Designing a minibinder against a DUF1971 protein

The target is a DUF1971 domain-containing protein from Alphaproteobacteria.

Target sequence: MRNVLPDGVEKYAESPLFSEQTVPEKLISEHDLKAGVWGKLCVIDGTLEYHIPGGSHRSQLLKAGEYVVIEPQQVHFVKPVRNVQFKVEFYR

Starting minibinder: RSEAERALESFREFAEDMGSEFLERFYRELRRSRDPRAVWRRYRRDSREFAAFEPIIEAWLDEQ

Folding the sequences together gives this model.
């Protein structure tokens, strides 16, 4: 999975902290970010799976202190695993 | 602007960045209404989409 933001993007927003009980259905269903918007999915506590579906489905388990970079328009979803707290930071 | 106003703006940014037509529609209805608490009561039944944002929305409503 990608873990490096491209040069020249800057953080402009972030989500509230999500838990397994508060994560929007949108995030656990297949979705993507708009063109030009990069995400940084940050796990603060517990564990979360990050999935890129498709013909070569990829997944990565993320634990506290770990993150992945979400590319613009890359279809993905998350799956809470164990007492997760996480957030998404947005860059452009 | 107030903390509650900034927080509601972050909700709008989230809805926009995620491309959620549903959340964007809620935001527009909430902002244009003369009775935003009534708007919130109608939308609340889909609590999973709003659960993390409920404290932000309620705090903003308390300022109206």
């Amino acid at each position: 999975m990608r873990n490096v933001l491209p040069d020249g993007v800057e953080k402009y927003a972030e989500s509230p902290l999500f838990s397994e009980q508060t994560v929007p259905e949108k995030l656990i269903s297949e979705h993507d970010l708009k063109a030009g918007v990069w995400g940084k999915l940050c796990v603060i506590d517990g564990t979360l799976e990050y999935h890129i579906p498709g013909g070569s489905h990829r997944s990565q388990l993320l634990k506290a202190g770990e993150y992945v970079v979400i590319e613009p328009q890359q279809v993905h979803f998350v799956k809470p695993v164990r007492n997760v707290q996480f957030k998404v930071e947005f860059y452009r | 602007r107030s903390e509650a106003e900034r927080a509601l703006e972050s909700f709008r940014e989230f809805a926009e960045d995620m491309g959620s037509e549903f959340l964007e529609r809620f935001y527009r209805e909430l902002r244009r209404s003369r009775d935003p608490r009534a708007v919130w009561r109608r939308y609340r039944r889909d609590s999973r989409e709003f659960a993390a944002f409920e404290p932000i929305i309620e705090a903003w409503l308390d300022e109206q």

All the structures and outcomes here are computed predictions, untested by experiment.

The first variant changes the binder's aspartate 17 to glutamate, and it scores below the starting design. In helix 1, Asp17 hydrogen-bonds to target Tyr12, rests against Tyr12, Val37 and Phe90, and shares a backbone hydrogen bond with Lys34. Glutamate keeps the bond to Tyr12 but loses the packing there and the link to Lys34, while binder Arg48 loses its salt bridge to target Glu25. The longer side chain may fit less well. The starting design remains the incumbent, the best so far and the base for new variants.

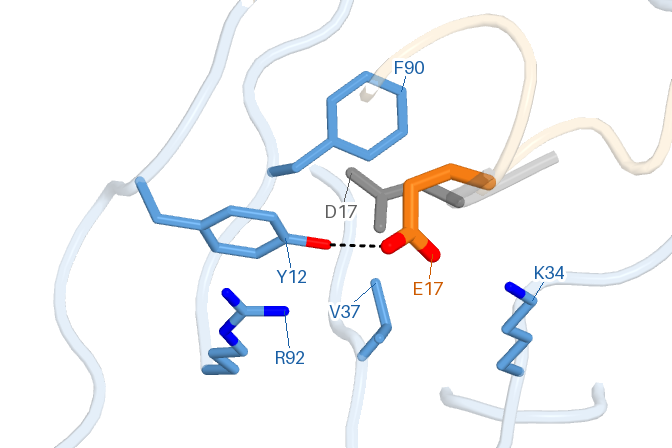
Aspartate 17 to glutamate, with the old side chain in gray, the new one in orange, and target residues including Tyr12, Lys34 and Phe90 in blue. Only one of the repeated predictions is pictured each time, with dashes for its possible hydrogen bonds; the text follows the consensus of the predictions, so the two can differ.

Changing alanine 51 to leucine in binder helix 4 is predicted to be neutral. Either residue sits against target Thr22, so the extra carbons find no new partner. Binder Arg48 trades its salt bridge for a hydrogen bond to the backbone of target Glu20. Alanine stays.

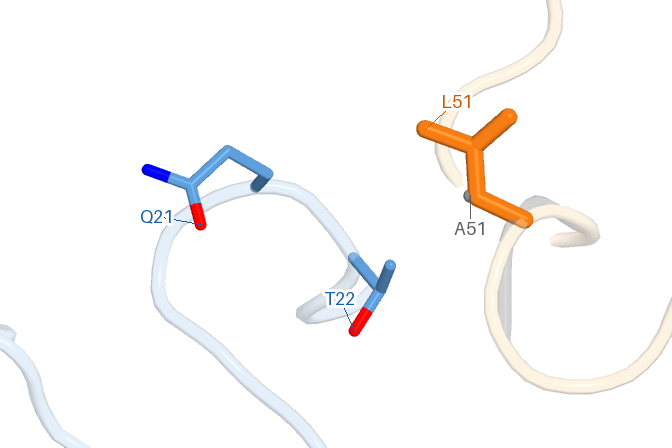
Alanine 51 to leucine, beside target Gln21 and Thr22.

With binder glutamate 16 to proline, the modelled interaction gets much weaker. Glu16 only grazes target Lys34, yet the variant cannot be placed reliably on the target. Proline lacks the backbone amide hydrogen that a helix relies on, so it probably distorts helix 1.

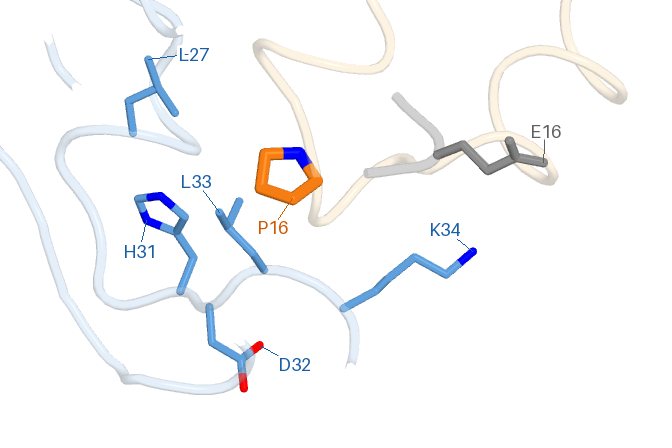
Glutamate 16 to proline, laid onto the earlier design's pose near target Leu33 and Lys34.

Changing methionine 18 to isoleucine in binder helix 1 is predicted to be beneficial. Methionine touches target Lys26, Leu27, His31, Leu33 and Phe90. Isoleucine gives up His31 and Leu33 but keeps the rest, and binder Phe14 now reaches target Pro24. A compact, branched side chain may suit this largely hydrophobic patch better than a long, flexible one. This variant becomes the incumbent.

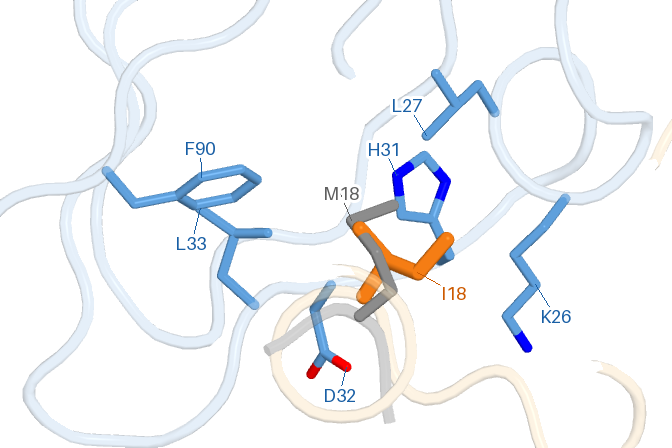
Methionine 18 to isoleucine, among target Lys26, Leu27, His31, Leu33 and Phe90.

The next variant pairs arginine 48 to tryptophan with alanine 52 to isoleucine in binder helix 4, and scores far below the incumbent. Arg48 had hydrogen-bonded to the backbone of target Glu20, and Ala52 had nestled against target Pro16 and Phe18. No dependable binding arrangement emerges. Crowding is plausible, but either replacement could be responsible.

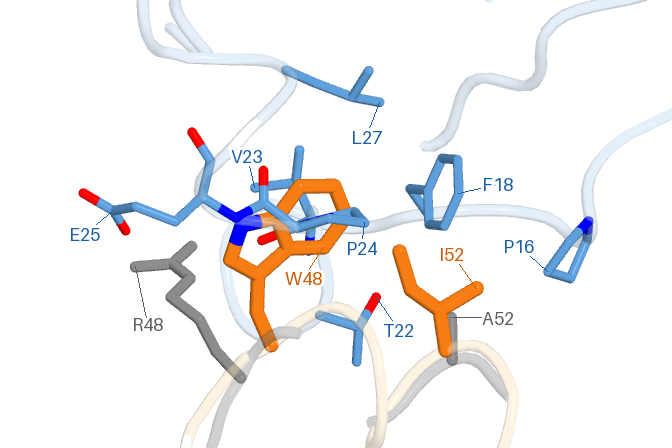
Arginine 48 to tryptophan and alanine 52 to isoleucine, laid onto the earlier pose near target Pro16, Phe18 and Glu25.

The modelled interaction gets weaker with binder glutamate 49 to tyrosine. From helix 4, Glu49 lies against target Pro24 and Glu25 and hydrogen-bonds to the Glu25 backbone. Tyrosine keeps only the packing with Glu25, and binder Ala52 loses touch with target Pro16. The ring seems a poor substitute for a carboxylate that can bond to the backbone.

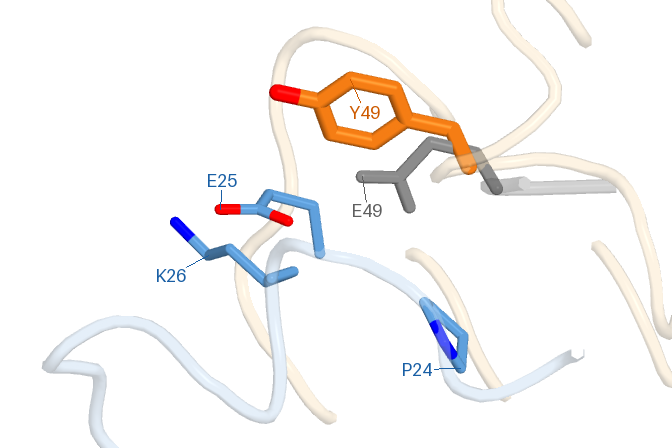
Glutamate 49 to tyrosine, beside target Pro24, Glu25 and Lys26.

Combining binder glutamate 49 to tryptophan with alanine 52 to leucine is predicted to be strongly deleterious. Both add bulk, one beside target Pro24 and Glu25 and the other beside Pro16 and Phe18, and the binder's placement becomes uncertain. Helix 4 may lack the room, though the two effects cannot be separated.

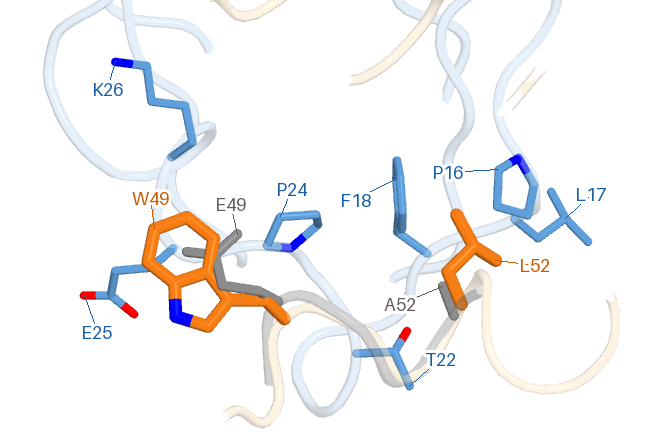
Glutamate 49 to tryptophan and alanine 52 to leucine, laid onto the earlier pose near target Pro16, Phe18, Pro24 and Glu25.

Changing phenylalanine 14 to histidine in binder helix 1 makes the modelled interaction much weaker. Phe14 lies among target Ser15, Phe18, Pro24, Leu27 and Phe90, whereas histidine reaches only Phe18 and Phe90. A smaller, more polar ring probably fills this greasy site poorly.

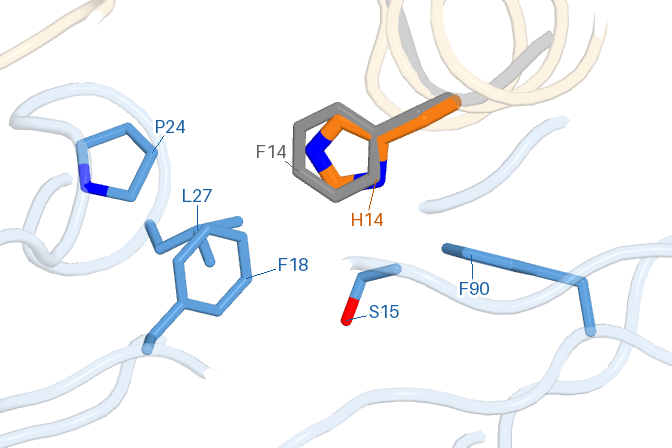
Phenylalanine 14 to histidine, among target Ser15, Phe18, Pro24, Leu27 and Phe90.

Binder glutamate 16 to methionine scores about level with the incumbent and is not kept. Both residues merely brush target Lys34. The charge appears dispensable, which supports the idea that proline's trouble here lies in the backbone.

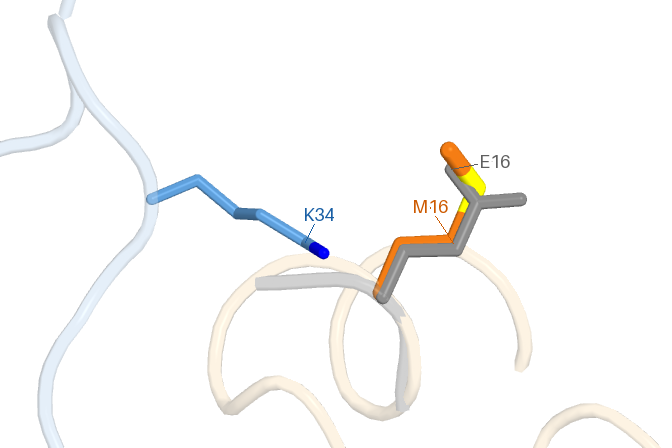
Glutamate 16 to methionine, near target Lys34.

Binder aspartate 17 to glutamate returns, now alongside Ile18, and is again predicted to be deleterious. This time it retains the contacts with target Tyr12, Val37 and Phe90, and binder Glu13 settles against target Ala13. The backbone bond to target Lys34 disappears in both attempts, suggesting that aspartate's shorter reach helps the two backbones meet.

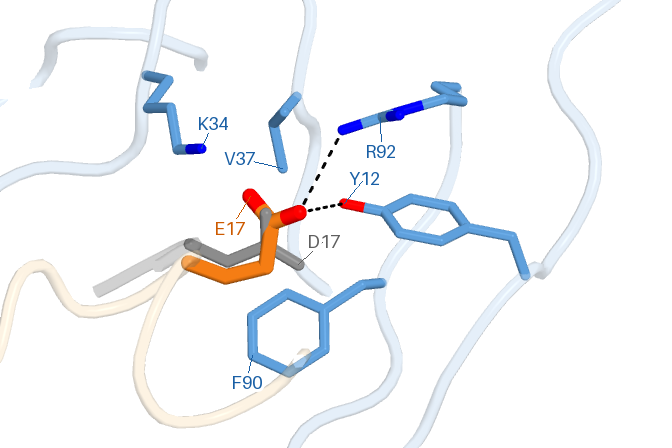
Aspartate 17 to glutamate, near target Tyr12, Lys34, Val37 and Phe90.

In the binder loop after helix 1, serine 20 to tryptophan scores below the incumbent. Tryptophan keeps serine's contact with target Lys26 and adds Pro24, while binder Ile18 picks up target Leu33. However, binder Phe14 loses target Pro24, and both Phe14 and Ile18 lose target Leu27. The big ring may gain its place at the expense of more useful packing.

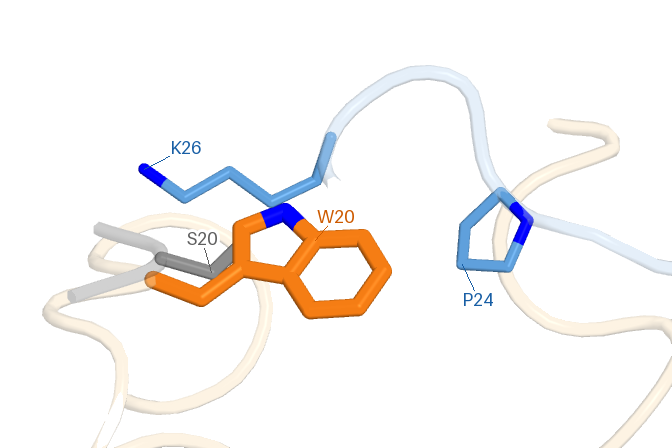
Serine 20 to tryptophan, beside target Pro24 and Lys26.

With binder serine 20 to aspartate and glutamate 49 to aspartate together, the modelled interaction gets stronger. Asp20 still touches target Lys26, where a negative charge could complement the lysine. Asp49 keeps the hydrogen bond to the backbone of target Glu25 while shedding the packing against Pro24 and Glu25. Neither replacement can be credited alone, and both pass into the new incumbent.

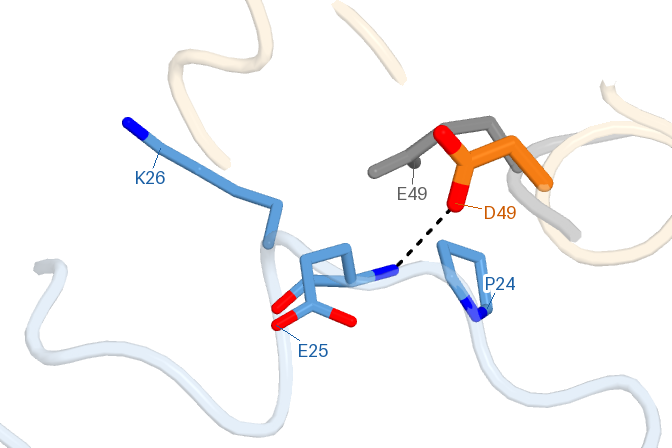
Glutamate 49 to aspartate, beside target Pro24, Glu25 and Lys26.

A variant combining binder glutamate 16 to tryptophan with phenylalanine 53 to tyrosine scores far below the incumbent. Position 16 still only skims target Lys34, and Tyr53 in helix 4 meets target Pro16 and Phe18 as phenylalanine does. Binder Glu13 even gains packing against target Ala13. These contacts do not explain the drop or show which replacement causes it.

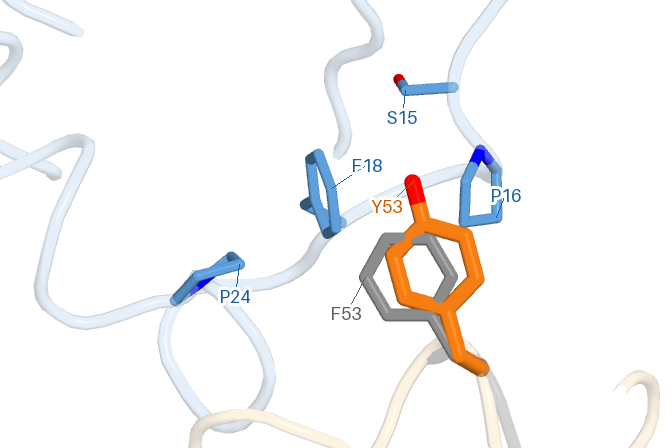
Phenylalanine 53 to tyrosine, near target Ser15, Pro16, Phe18 and Pro24.

Pairing binder aspartate 17 to glutamate with aspartate 20 to glycine makes the modelled interaction much weaker. Glu17 again lacks the backbone bond to target Lys34, and Gly20 gives up target Lys26 without finding another stable partner. Binder Glu13 again moves against target Ala13. The drop is larger than with Glu17 alone in earlier designs, so glycine may add a cost, perhaps by loosening the loop.

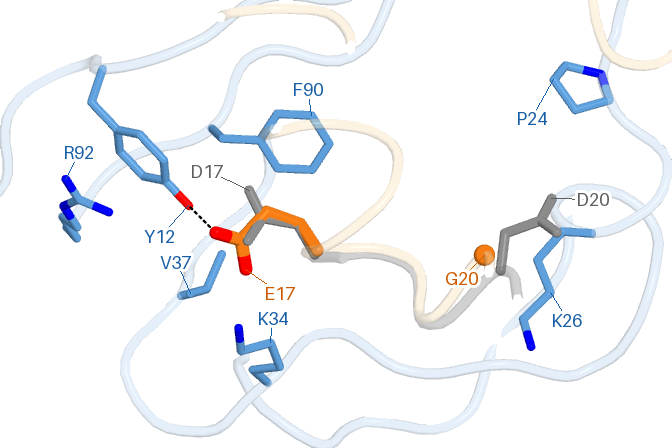
Aspartate 17 to glutamate and aspartate 20 to glycine, near target Tyr12, Lys26 and Lys34.

Binder isoleucine 18 to valine is predicted to be neutral. Valine holds on to target Leu27 and Phe90 and exchanges Lys26 for Leu33. Both side chains branch next to the backbone, consistent with a preference for compact hydrophobic residues here. The incumbent keeps isoleucine.

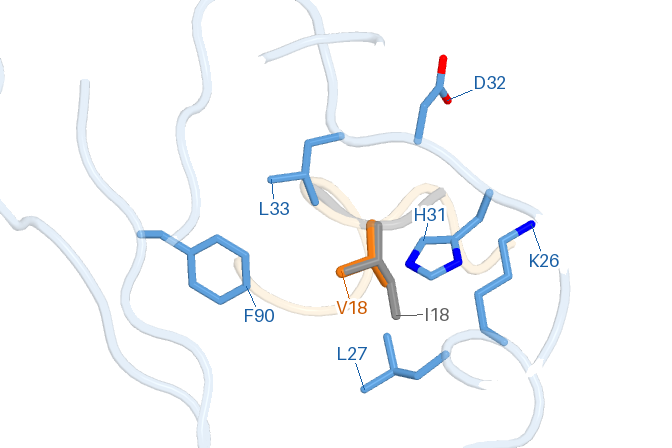
Isoleucine 18 to valine, among target Lys26, Leu27, Leu33 and Phe90.

Changing glutamate 13 to histidine in binder helix 1 scores above the incumbent. Glutamate makes only glancing contact with target Tyr12 and Ala13, while histidine lies against both. Its flat ring probably offers this strand a better packing surface. His13 is carried forward.

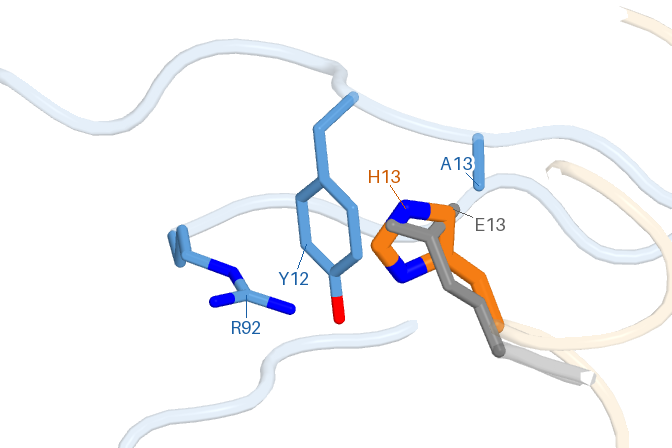
Glutamate 13 to histidine, beside target Tyr12, Ala13 and Arg92.

Binder alanine 51 to glycine is predicted to be strongly deleterious. Contact with target Thr22 nearly vanishes at this position, although binder Ala52 gains a backbone bond to that threonine and binder Ile56 reaches target Pro16. Farther away, binder Ile18 loses target Leu27 and Phe90, and binder Gly19 loses its backbone hydrogen bond to target Lys26. Removing the methyl group may loosen helix 4 or tilt the whole binder, so disturbing distant contacts. Alanine stays.

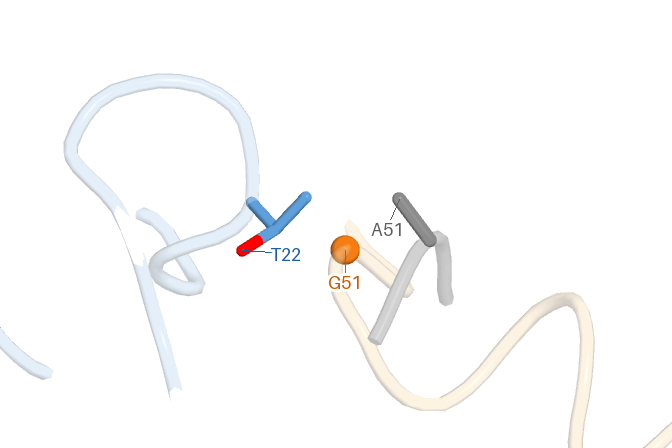
Alanine 51 to glycine, beside target Thr22.

The best design overall carries His13, Ile18, Asp20 and Asp49, and its modelled interaction is much stronger than that of the starting design.

Final minibinder: RSEAERALESFRHFAEDIGDEFLERFYRELRRSRDPRAVWRRYRRDSRDFAAFEPIIEAWLDEQ

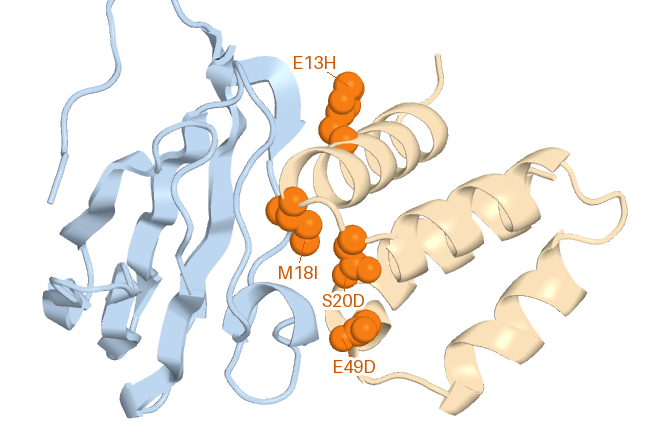
The final complex, with the target in pale blue, the binder in pale orange and the side chains that differ from the start as orange spheres.

Against this target, the predictions favor a hydrophobic center on binder helix 1: phenylalanine at 14 and a compact, branched isoleucine or valine at 18, both meeting target Leu27 and Phe90. Around it, they favor histidine at 13 against target Tyr12 and Ala13, and aspartate at 17, which hydrogen-bonds to target Tyr12 and the Lys34 backbone. Aspartates at binder positions 20 and 49 are favored as a pair, facing target Lys26 and the Glu25 backbone.

On binder helix 4, position 51 accepts alanine or leucine against target Thr22. The best design also keeps Arg48, bonded to the target backbone at Glu20, Gln21 and Val23 and salt-bridged to Glu25, along with Ala52 and Phe53 against target Pro16 and Phe18. Those three binder residues change only in paired variants, so their individual needs are less certain.

In the binder, the predictions argue against proline at 16, glycine at 51, histidine at 14, glutamate at 17, and large aromatic rings at 20 or 49. They favor side chains that fit closely while preserving the hydrophobic center and the hydrogen bonds to the target's backbone.